Engineer: The target is an antitoxin from Nocardia, possibly just one domain of it: MAEISIRELRANLARYINDAQDGDEVIILRDGKPAAALVPLEMVEAFDAAEDEMLARTARQRLAENEPTVSMAEVIADLFGDRK

The starting binder is an antibody Fv: VH: EVQLQESGPSLVKPSQTLSLTCSVTGDSLSGDGWSWIRKFPGNKLEYMGYIFDDGSTDYHPSLKSRISITRDTSKNQHYLQLSSVTTEDTATYYCANAGGYYWGEGTLVTVSA VL: DIVLTQSPATLSVTPGDSVSLSCRASQSISSNLHWYQQKSHESPRLLIKYASKLMSGIPSRFSGSGSGTDFTLSINSVETEDFGMYFCQQFRESLYTFGGGTKLEIK

This is the structural model for those sequences.
């Protein structure tokens, strides 16, 4: 995944947004360190839907019994694993 | 569709200032920077510099004392000025968006006495 | 500054051959590399962005691989329209730099 500075983002803002919408995401560096990413809006919606399902599963488990809950980090890892 | 076209003289004398215009037509220009690139005899490419949407610039260090990139947003044009030229500045000059997705056709500028 | 070294300087091939072009960076540039094609009397054309992402309209016989310092452009079964210059370009640091190019020519 390409890693771009804030200055690079400023130089090509519209293009990086268009590329992200087409599934070509980038990582934004701040002071040389990874800070944010440009992602398609559909990815945010998919994450929100997965979080809602995880919370619903946890609620059902608590109503049925005191079983261990699956952590949010485990759910996120399963849904958004390594991408190219 | 973004289209870029360079214009200016094809022959410049040593010690003069090389001045080129890039005219941009088509869709969105907002938020993107614009660049000048040159190709020397022998097929070497060099980014000369960019101008950002806020008017700030980055220049190649070897050109910094001689280069000026400016723009007129009302005309959708940006400009290259390279002062004190020598025969070593003979090249094909391109304008492009900063990321290199869209290029002009290029214009050969010969520096000769 | 970041130096890009392209090899070989010239490749002479027959249409139908498969080839690989190398670009090596003087320091890690992650996947911040573009590949351009320039045919005679034309402007450069972006073939591959982000080291491996094929631009729309570019034939699938072109592919790119690598990250960090070593990058490869591959052409599977070269066609007559593929002859020309190929340049890599980094965008990890300002200003961008180009490699010295590889000339792909008919044998």
């Amino acid at each position: 995944m390409a890693e771009i500075s804030i200055r690079e983002l400023r130089a090509n803002l519209a293009r990086y947004i268009n590329d992200a919408q087409d599934g070509d995401e980038v990582i934004i560096l701040r002071d040389g360190k990874p800070a944010a990413a440009l992602v398609p809006l559909e990815m945010v919606e998919a994450f929100d839907a997965a979080e809602d399902e995880m919370l619903a599963r946890t609620a059902r488990q608590r109503l049925a019994e005191n079983e261990p809950t699956v952590s949010m980090a485990e759910v996120i890892a399963d849904l958004f694993g390594d991408r190219k | 569709e973004v289209q870029l076209q360079e214009s200016g003289p094809s022959l410049v004398k040593p010690s003069q200032t090389l001045s080129l215009t890039c005219s941009v037509t088509g869709d969105s220009l907002s938020g993107d920077g614009w660049s000048w690139i040159r190709k020397f005899p022998g097929n070497k490419l060099e980014y000369m510099g960019y101008i950002f949407d806020d008017g700030s610039t980055d220049y190649h260090p070897s050109l910094k004392s001689r280069i000026s990139i400016t723009r007129d947003t009302s005309k959708n044009q940006h400009y290259l000025q390279l002062s004190s030229v020598t025969t070593e500045d003979t090249a094909t000059y391109y304008c492009a968006n900063a990321g290199g997705y869209y290029w002009g056709e290029g214009t050969l500028v010969t520096v000769s006495a | 500054d970041i130096v890009l070294t392209q090899s070989p300087a010239t490749l002479s091939v027959t249409p139908g051959d498969s080839v690989s072009l190398s670009c090596r960076a003087s320091q890690s540039i992650s996947s911040n590399l573009h590949w351009y094609q320039q045919k005679s009397h034309e402007s450069p054309r972006l073939l591959i962005k982000y080291a491996s992402k094929l631009m729309s309209g570019i034939p699938s016989r072109f592919s790119g691989s690598g990250s960090g310092t070593d990058f490869t452009l591959s052409i599977n079964s070269v066609e007559t329209e593929d002859f020309g210059m190929y340049f890599c370009q980094q965008f990890r640091e300002s200003l961008y730099t180009f490699g010295g190019g590889t000339k792909l020519e008919i044998k």

How does it sit?

Analyst: Every structure and binding outcome here is predicted, and none is measured. Numbering is sequential along each chain. Binder residues carry HC or LC, for heavy or light chain, and unprefixed residues are the target's.

The heavy chain follows the largely helical stretch from R7 to D19. HC D58 forms a salt bridge with R7, the first heavy-chain loop hydrogen-bonds to target backbone, and HC Y101 reaches R15 and D19. LC N32 and LC F91 cover the target's N-terminal segment, while LC Y96 meets E8. LC Y50 lies against A2, Y16, D19, D24 and V26, and LC K49 pairs with D19 and D24.

Engineer: With that as the baseline, what does HC F52→W/D58→E do?

Analyst: Predicted binding is essentially unchanged. The ring at HC 52 shifts from R7 and A11 to A11 and N12, and the glutamate drops the R7 salt bridge. A new bridge from LC K53 to D24 may compensate. The baseline stays.

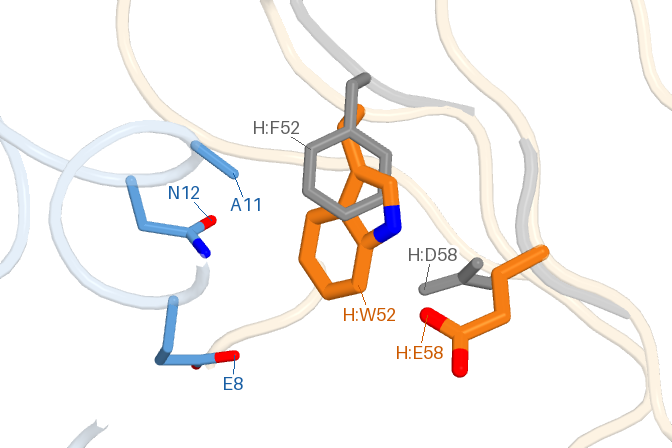
HC F52→W/D58→E near target E8, A11 and N12, with the old binder laid onto the new pose, old side chains gray, new ones orange and target residues blue. Throughout, dashed lines are the polar contacts of just the one model drawn; a bond that most other predictions lack is treated as absent in the text.

Engineer: What about HC S30→W/LC F91→D?

Analyst: Predicted affinity falls sharply. HC S30 only grazes A14, whereas LC F91 rests against A2 and I4. A charge on that nonpolar patch is a plausible cause, but the variant has no reliable pose to inspect.

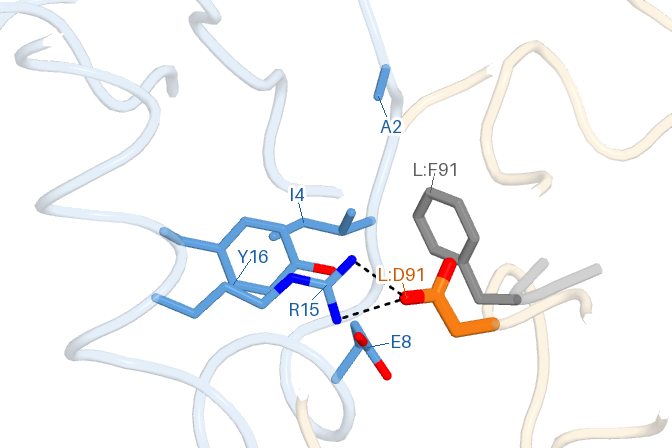
LC F91→D with target A2, I4 and Y16.

Engineer: And HC A98→S/Y101→Q?

Analyst: Computed binding holds level, so neither is kept. Serine turns a faint contact with N12 into a hydrogen bond, while glutamine loses tyrosine's bonds to R15 and D19. Gain and loss may cancel.

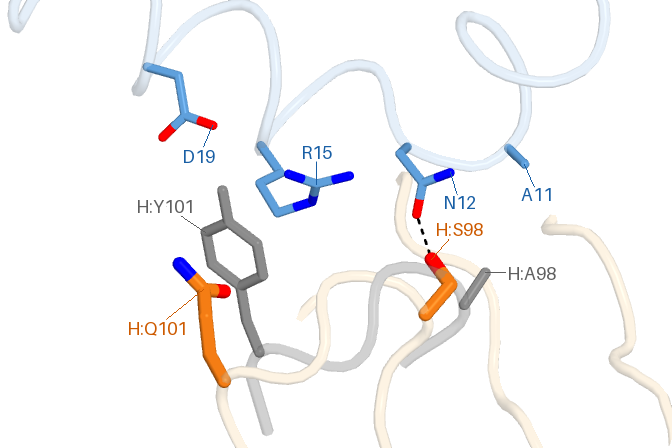
HC A98→S/Y101→Q with target N12, R15 and D19.

Engineer: How does HC Y101→F/LC Y96→L fare?

Analyst: The modelled interaction gets weaker. Phenylalanine still leans on R15 but lacks the hydroxyl that bonds to R15 and D19. Leucine gives up both packing and hydrogen bonding with E8. Either loss could be responsible.

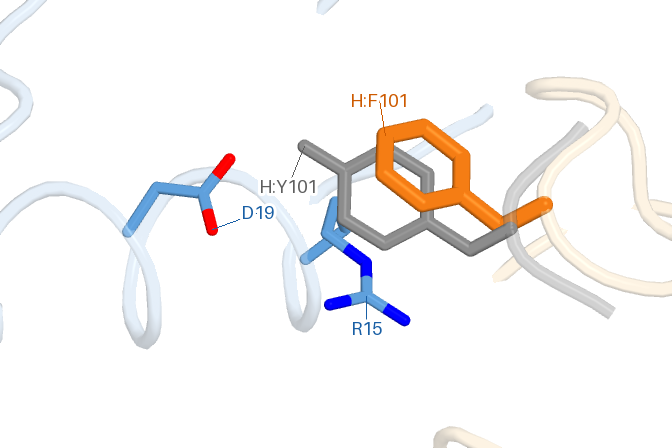
HC Y101→F with target R15 and D19.

Engineer: The next step is HC D32→S/D54→E.

Analyst: Predicted affinity stays about the same, and the baseline stands. Serine loses aspartate's hydrogen bonds to the backbone of L13 and A14. HC 54, previously without a steady partner, gains a salt bridge to R10, perhaps offsetting that.

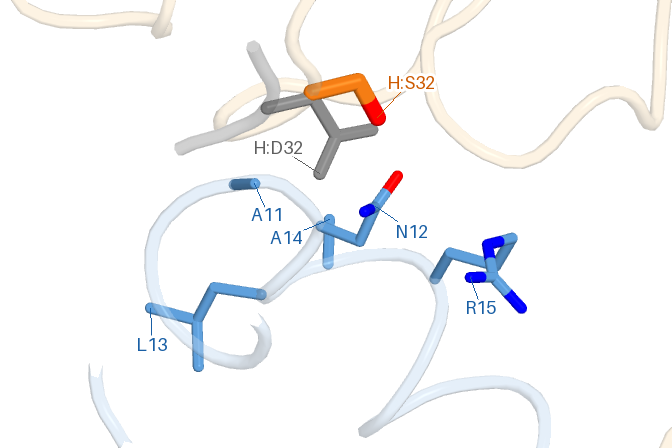
HC D32→S with target A11 through R15.

Engineer: What happens with HC D32→L/D58→Y?

Analyst: Computed binding goes down. Leucine touches A14 but cannot make aspartate's hydrogen bonds, and tyrosine merely brushes R7 where there was a salt bridge. Similar losses pass in earlier steps, possibly because new salt bridges accompany them there.

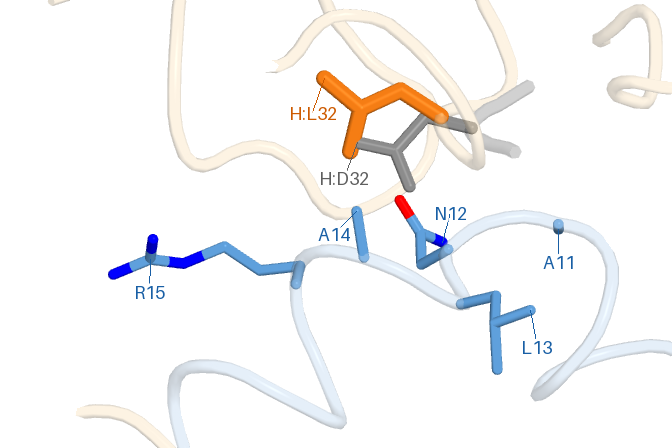
HC D32→L with target N12, L13 and A14.

Engineer: And HC D32→E/G33→N?

Analyst: Predicted affinity rises, and this becomes the baseline. HC E32 gives up the aspartate's contacts, but HC N33 hydrogen-bonds to the backbone of R10 and A11, where glycine reached only A11. An amide suits exposed backbone, so asparagine is the likelier contributor, though the step doesn't isolate it.

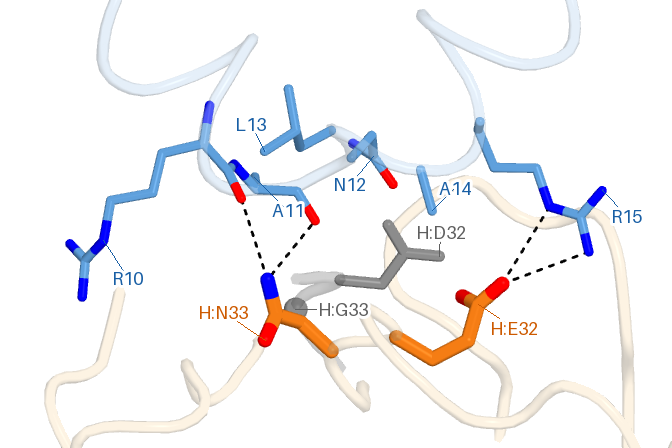
HC D32→E/G33→N with target R10 through R15.

Engineer: What comes of HC D54→N/LC Y50→F?

Analyst: The pair is predicted to weaken binding. In this baseline HC D54 has a salt bridge to R10, which neutral asparagine loses. Phenylalanine preserves the packing of LC Y50 but not its hydrogen bond to D19. Similar shape apparently cannot replace the polar chemistry.

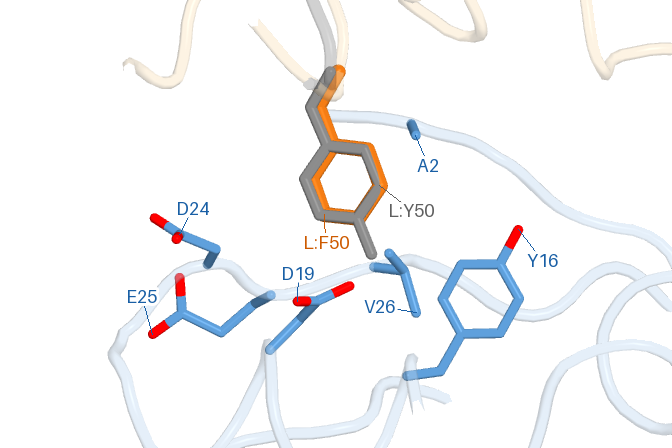
LC Y50→F with target A2, Y16, D19, D24 and V26.

Engineer: How about HC Y50→Q/LC N32→I?

Analyst: Predicted binding is greatly reduced. In the baseline, HC Y50 covers A11, and LC N32 touches A2 and bonds to the E3 backbone. Isoleucine's side chain cannot make that bond, but the variant's placement is too uncertain to describe new contacts.

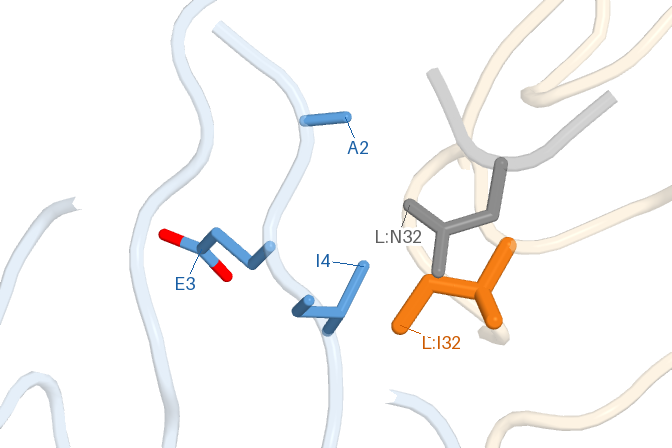
LC N32→I with target A2, E3 and I4.

Engineer: And HC D58→L/LC K49→I?

Analyst: Computed binding drops steeply, leaving no dependable pose. Nonpolar side chains replace the salt-bridge partners of R7, D19 and D24. Leaving those charges unpaired is a likely cost.

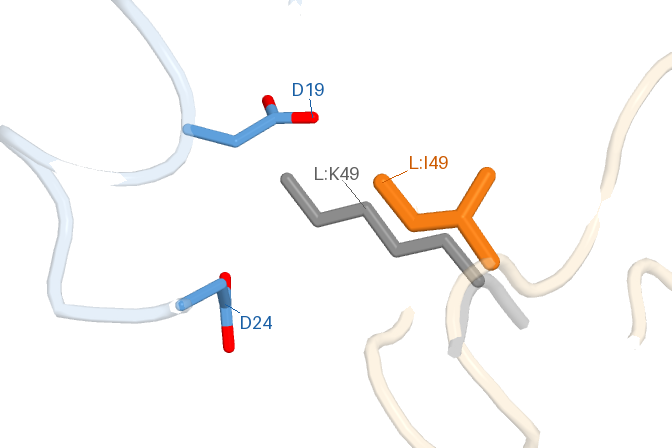
LC K49→I with target D19 and D24.

Engineer: What does HC E32→D/N33→L give?

Analyst: A much weaker modelled interaction. The restored aspartate only skims A11 and N12. Leucine sits against them without asparagine's bonds to the backbone, and HC G99 loses its bond to N12. This spot seems to favor hydrogen bonding over nonpolar bulk.

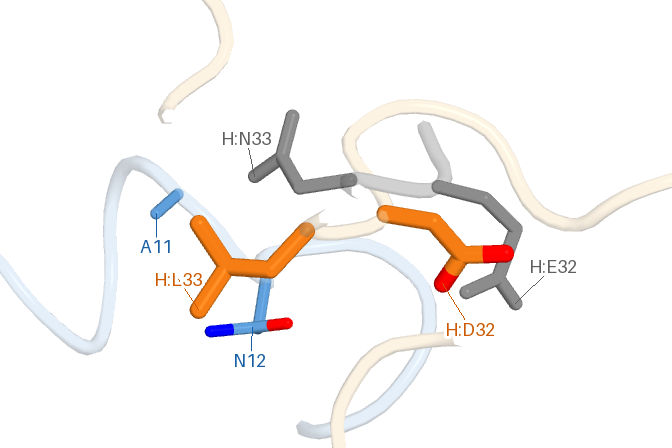
HC E32→D/N33→L near target A11 and N12, with the old binder laid onto the new pose.

Engineer: Next is HC S30→K/LC R92→P.

Analyst: Predicted affinity falls a long way. Lysine, like serine, hardly reaches A14. Proline loses arginine's salt bridge to E3, and nearby light-chain contacts with M1 and A2 disappear, suggesting that its constrained backbone disturbs the loop.

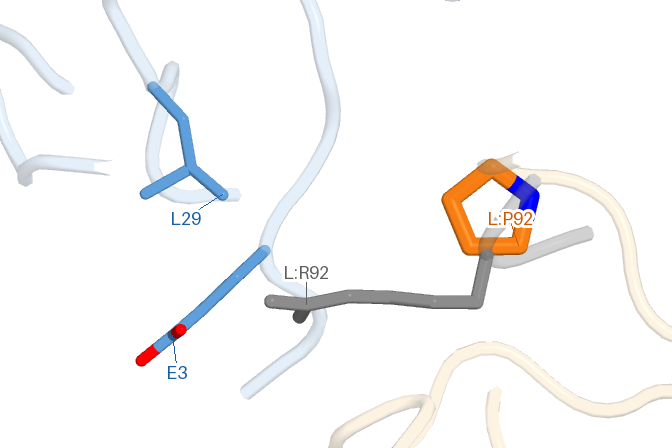
LC R92→P with target E3 and L29.

Engineer: What about LC S30→Y/Y50→D?

Analyst: These substitutions are predicted to weaken binding severely. LC Y30 loses serine's hydrogen bond to E3. LC D50 gains a salt bridge to R15, but sacrifices the ring's broad packing and puts a negative charge beside D19, which probably repels it.

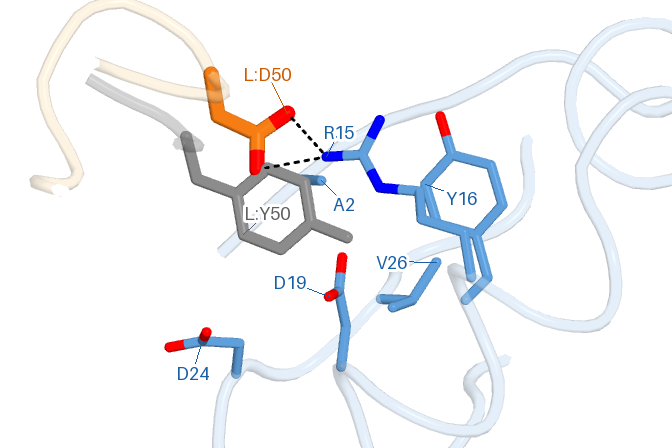
LC Y50→D with target R15, Y16, D19 and D24.

Engineer: And HC Y101→L/LC N32→S?

Analyst: Predicted binding is reduced. Leucine stays against R15 but loses the hydrogen bond to D19. Serine keeps the bond to the E3 backbone but no longer reaches A2. Each appears to do only part of its predecessor's job.

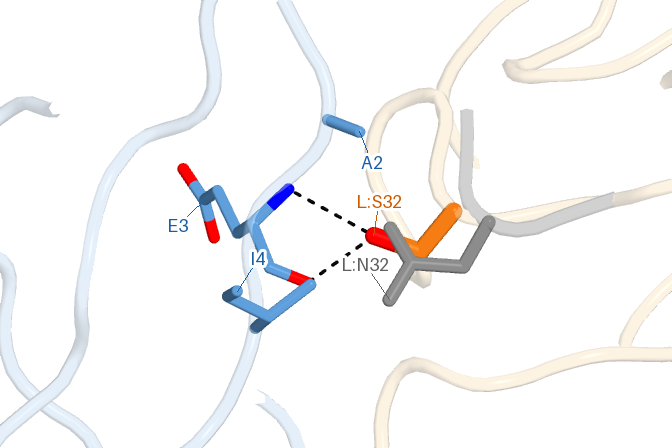
LC N32→S with target A2, E3 and I4.

Engineer: How does HC A98→K/G100→T fare?

Analyst: Computed binding goes up, and both join the baseline. Alanine scarcely meets A11 and N12, whereas the longer lysine lies along them and forms a salt bridge with E8. LC S94 also gains a bond to E8, while HC N33 loses its bond to R10. HC 100 has no stable contact before or after, though threonine could influence the loop's shape.

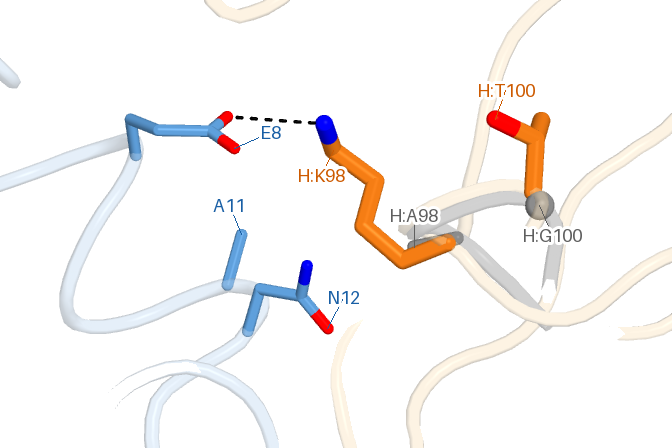
HC A98→K/G100→T with target E8, A11 and N12.

Engineer: What happens with HC Y102→R/LC F91→R?

Analyst: The modelled interaction gets far weaker, with no trustworthy pose. In the baseline, HC Y102 hydrogen-bonds to R15, and LC F91 nestles among A2, I4 and Y16. Arginine may be repelled at the first site and poorly accommodated at the largely nonpolar second.

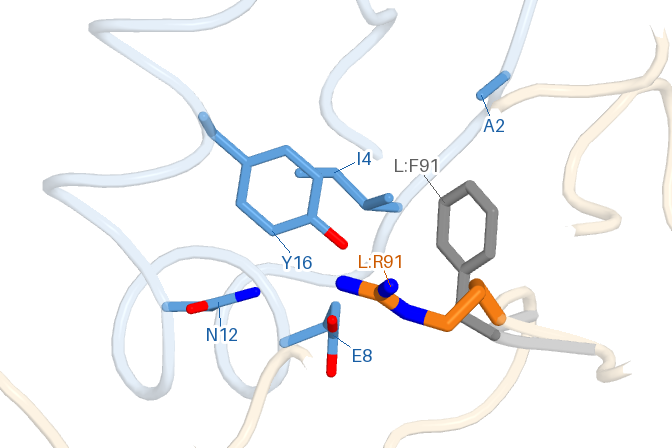
LC F91→R near target A2, I4 and Y16, with the variant laid onto the earlier design's pose.

Engineer: And LC R92→T/Y96→D?

Analyst: Predicted affinity plunges. The substitutions remove the arginine paired with E3 and the tyrosine bonded to E8. Aspartate may repel E8, although the variant cannot be placed with confidence.

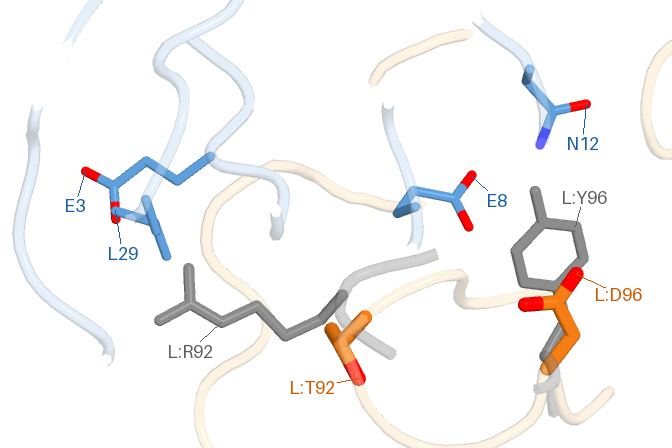
LC R92→T/Y96→D with target E3, E8, N12 and L29.

Engineer: What does HC F52→I/LC R92→W do?

Analyst: Predicted binding is improved, and both are kept. Isoleucine retains A11 but gives up phenylalanine's contacts with R7 and R10. Tryptophan trades the E3 salt bridge for packing against L29, a nonpolar match that may explain the gain, though neither substitution is tested alone. HC K98 also moves from E8, A11 and N12 to R15, so its salt bridge appears dispensable.

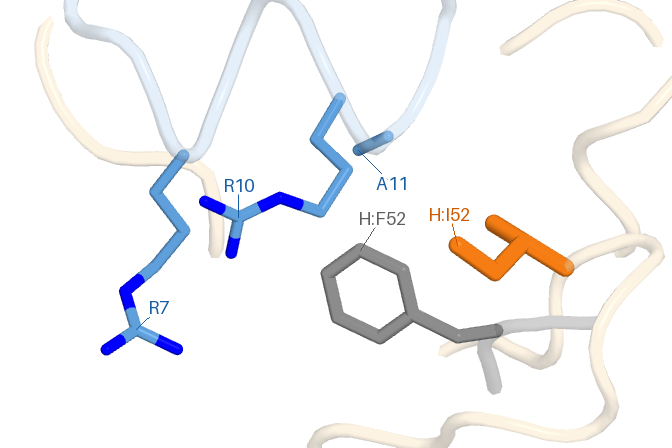
HC F52→I with target R7, R10 and A11.

Engineer: Which design is best overall?

Analyst: The one carrying HC D32→E/G33→N/F52→I/A98→K/G100→T and LC R92→W. Its predicted binding is far stronger than the starting design's, and its interface is modelled with confidence.

Its sequence is: VH: EVQLQESGPSLVKPSQTLSLTCSVTGDSLSGENWSWIRKFPGNKLEYMGYIIDDGSTDYHPSLKSRISITRDTSKNQHYLQLSSVTTEDTATYYCANKGTYYWGEGTLVTVSA VL: DIVLTQSPATLSVTPGDSVSLSCRASQSISSNLHWYQQKSHESPRLLIKYASKLMSGIPSRFSGSGSGTDFTLSINSVETEDFGMYFCQQFWESLYTFGGGTKLEIK

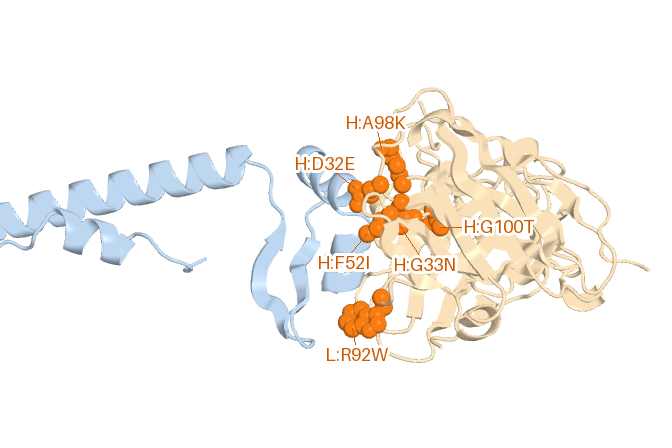
The whole final complex, with the target pale blue, the binder pale orange and side chains that differ from the start as orange spheres.

Engineer: So what does this target want from a binder?

Analyst: The substitutions come in pairs, so preferences at single positions are inferences. On the light chain, the predictions favor aromatic side chains: LC F91 against A2 and I4, LC W92 against L29, and tyrosines at LC 50 and LC 96, which combine packing with hydrogen bonds to D19 and E8 respectively. Around them, LC N32 holds the E3 backbone and LC K49 supplies a positive charge for D19 and D24.

On the heavy chain, they favor an amide at HC 33 for the A11 backbone, with HC Y50 and HC I52 covering that alanine. HC D58 pairs with R7, the HC G99 backbone bonds to N12, the long HC K98 lies against R15, and HC Y101 bonds to R15 and D19.

They disfavor either charge at LC 91, acids facing E8 or D19, proline at LC 92, and nonpolar replacements for the asparagines that grip target backbone. A polar contact can sometimes be traded away, but in the steps where predicted binding holds or rises, a new contact always appears as well.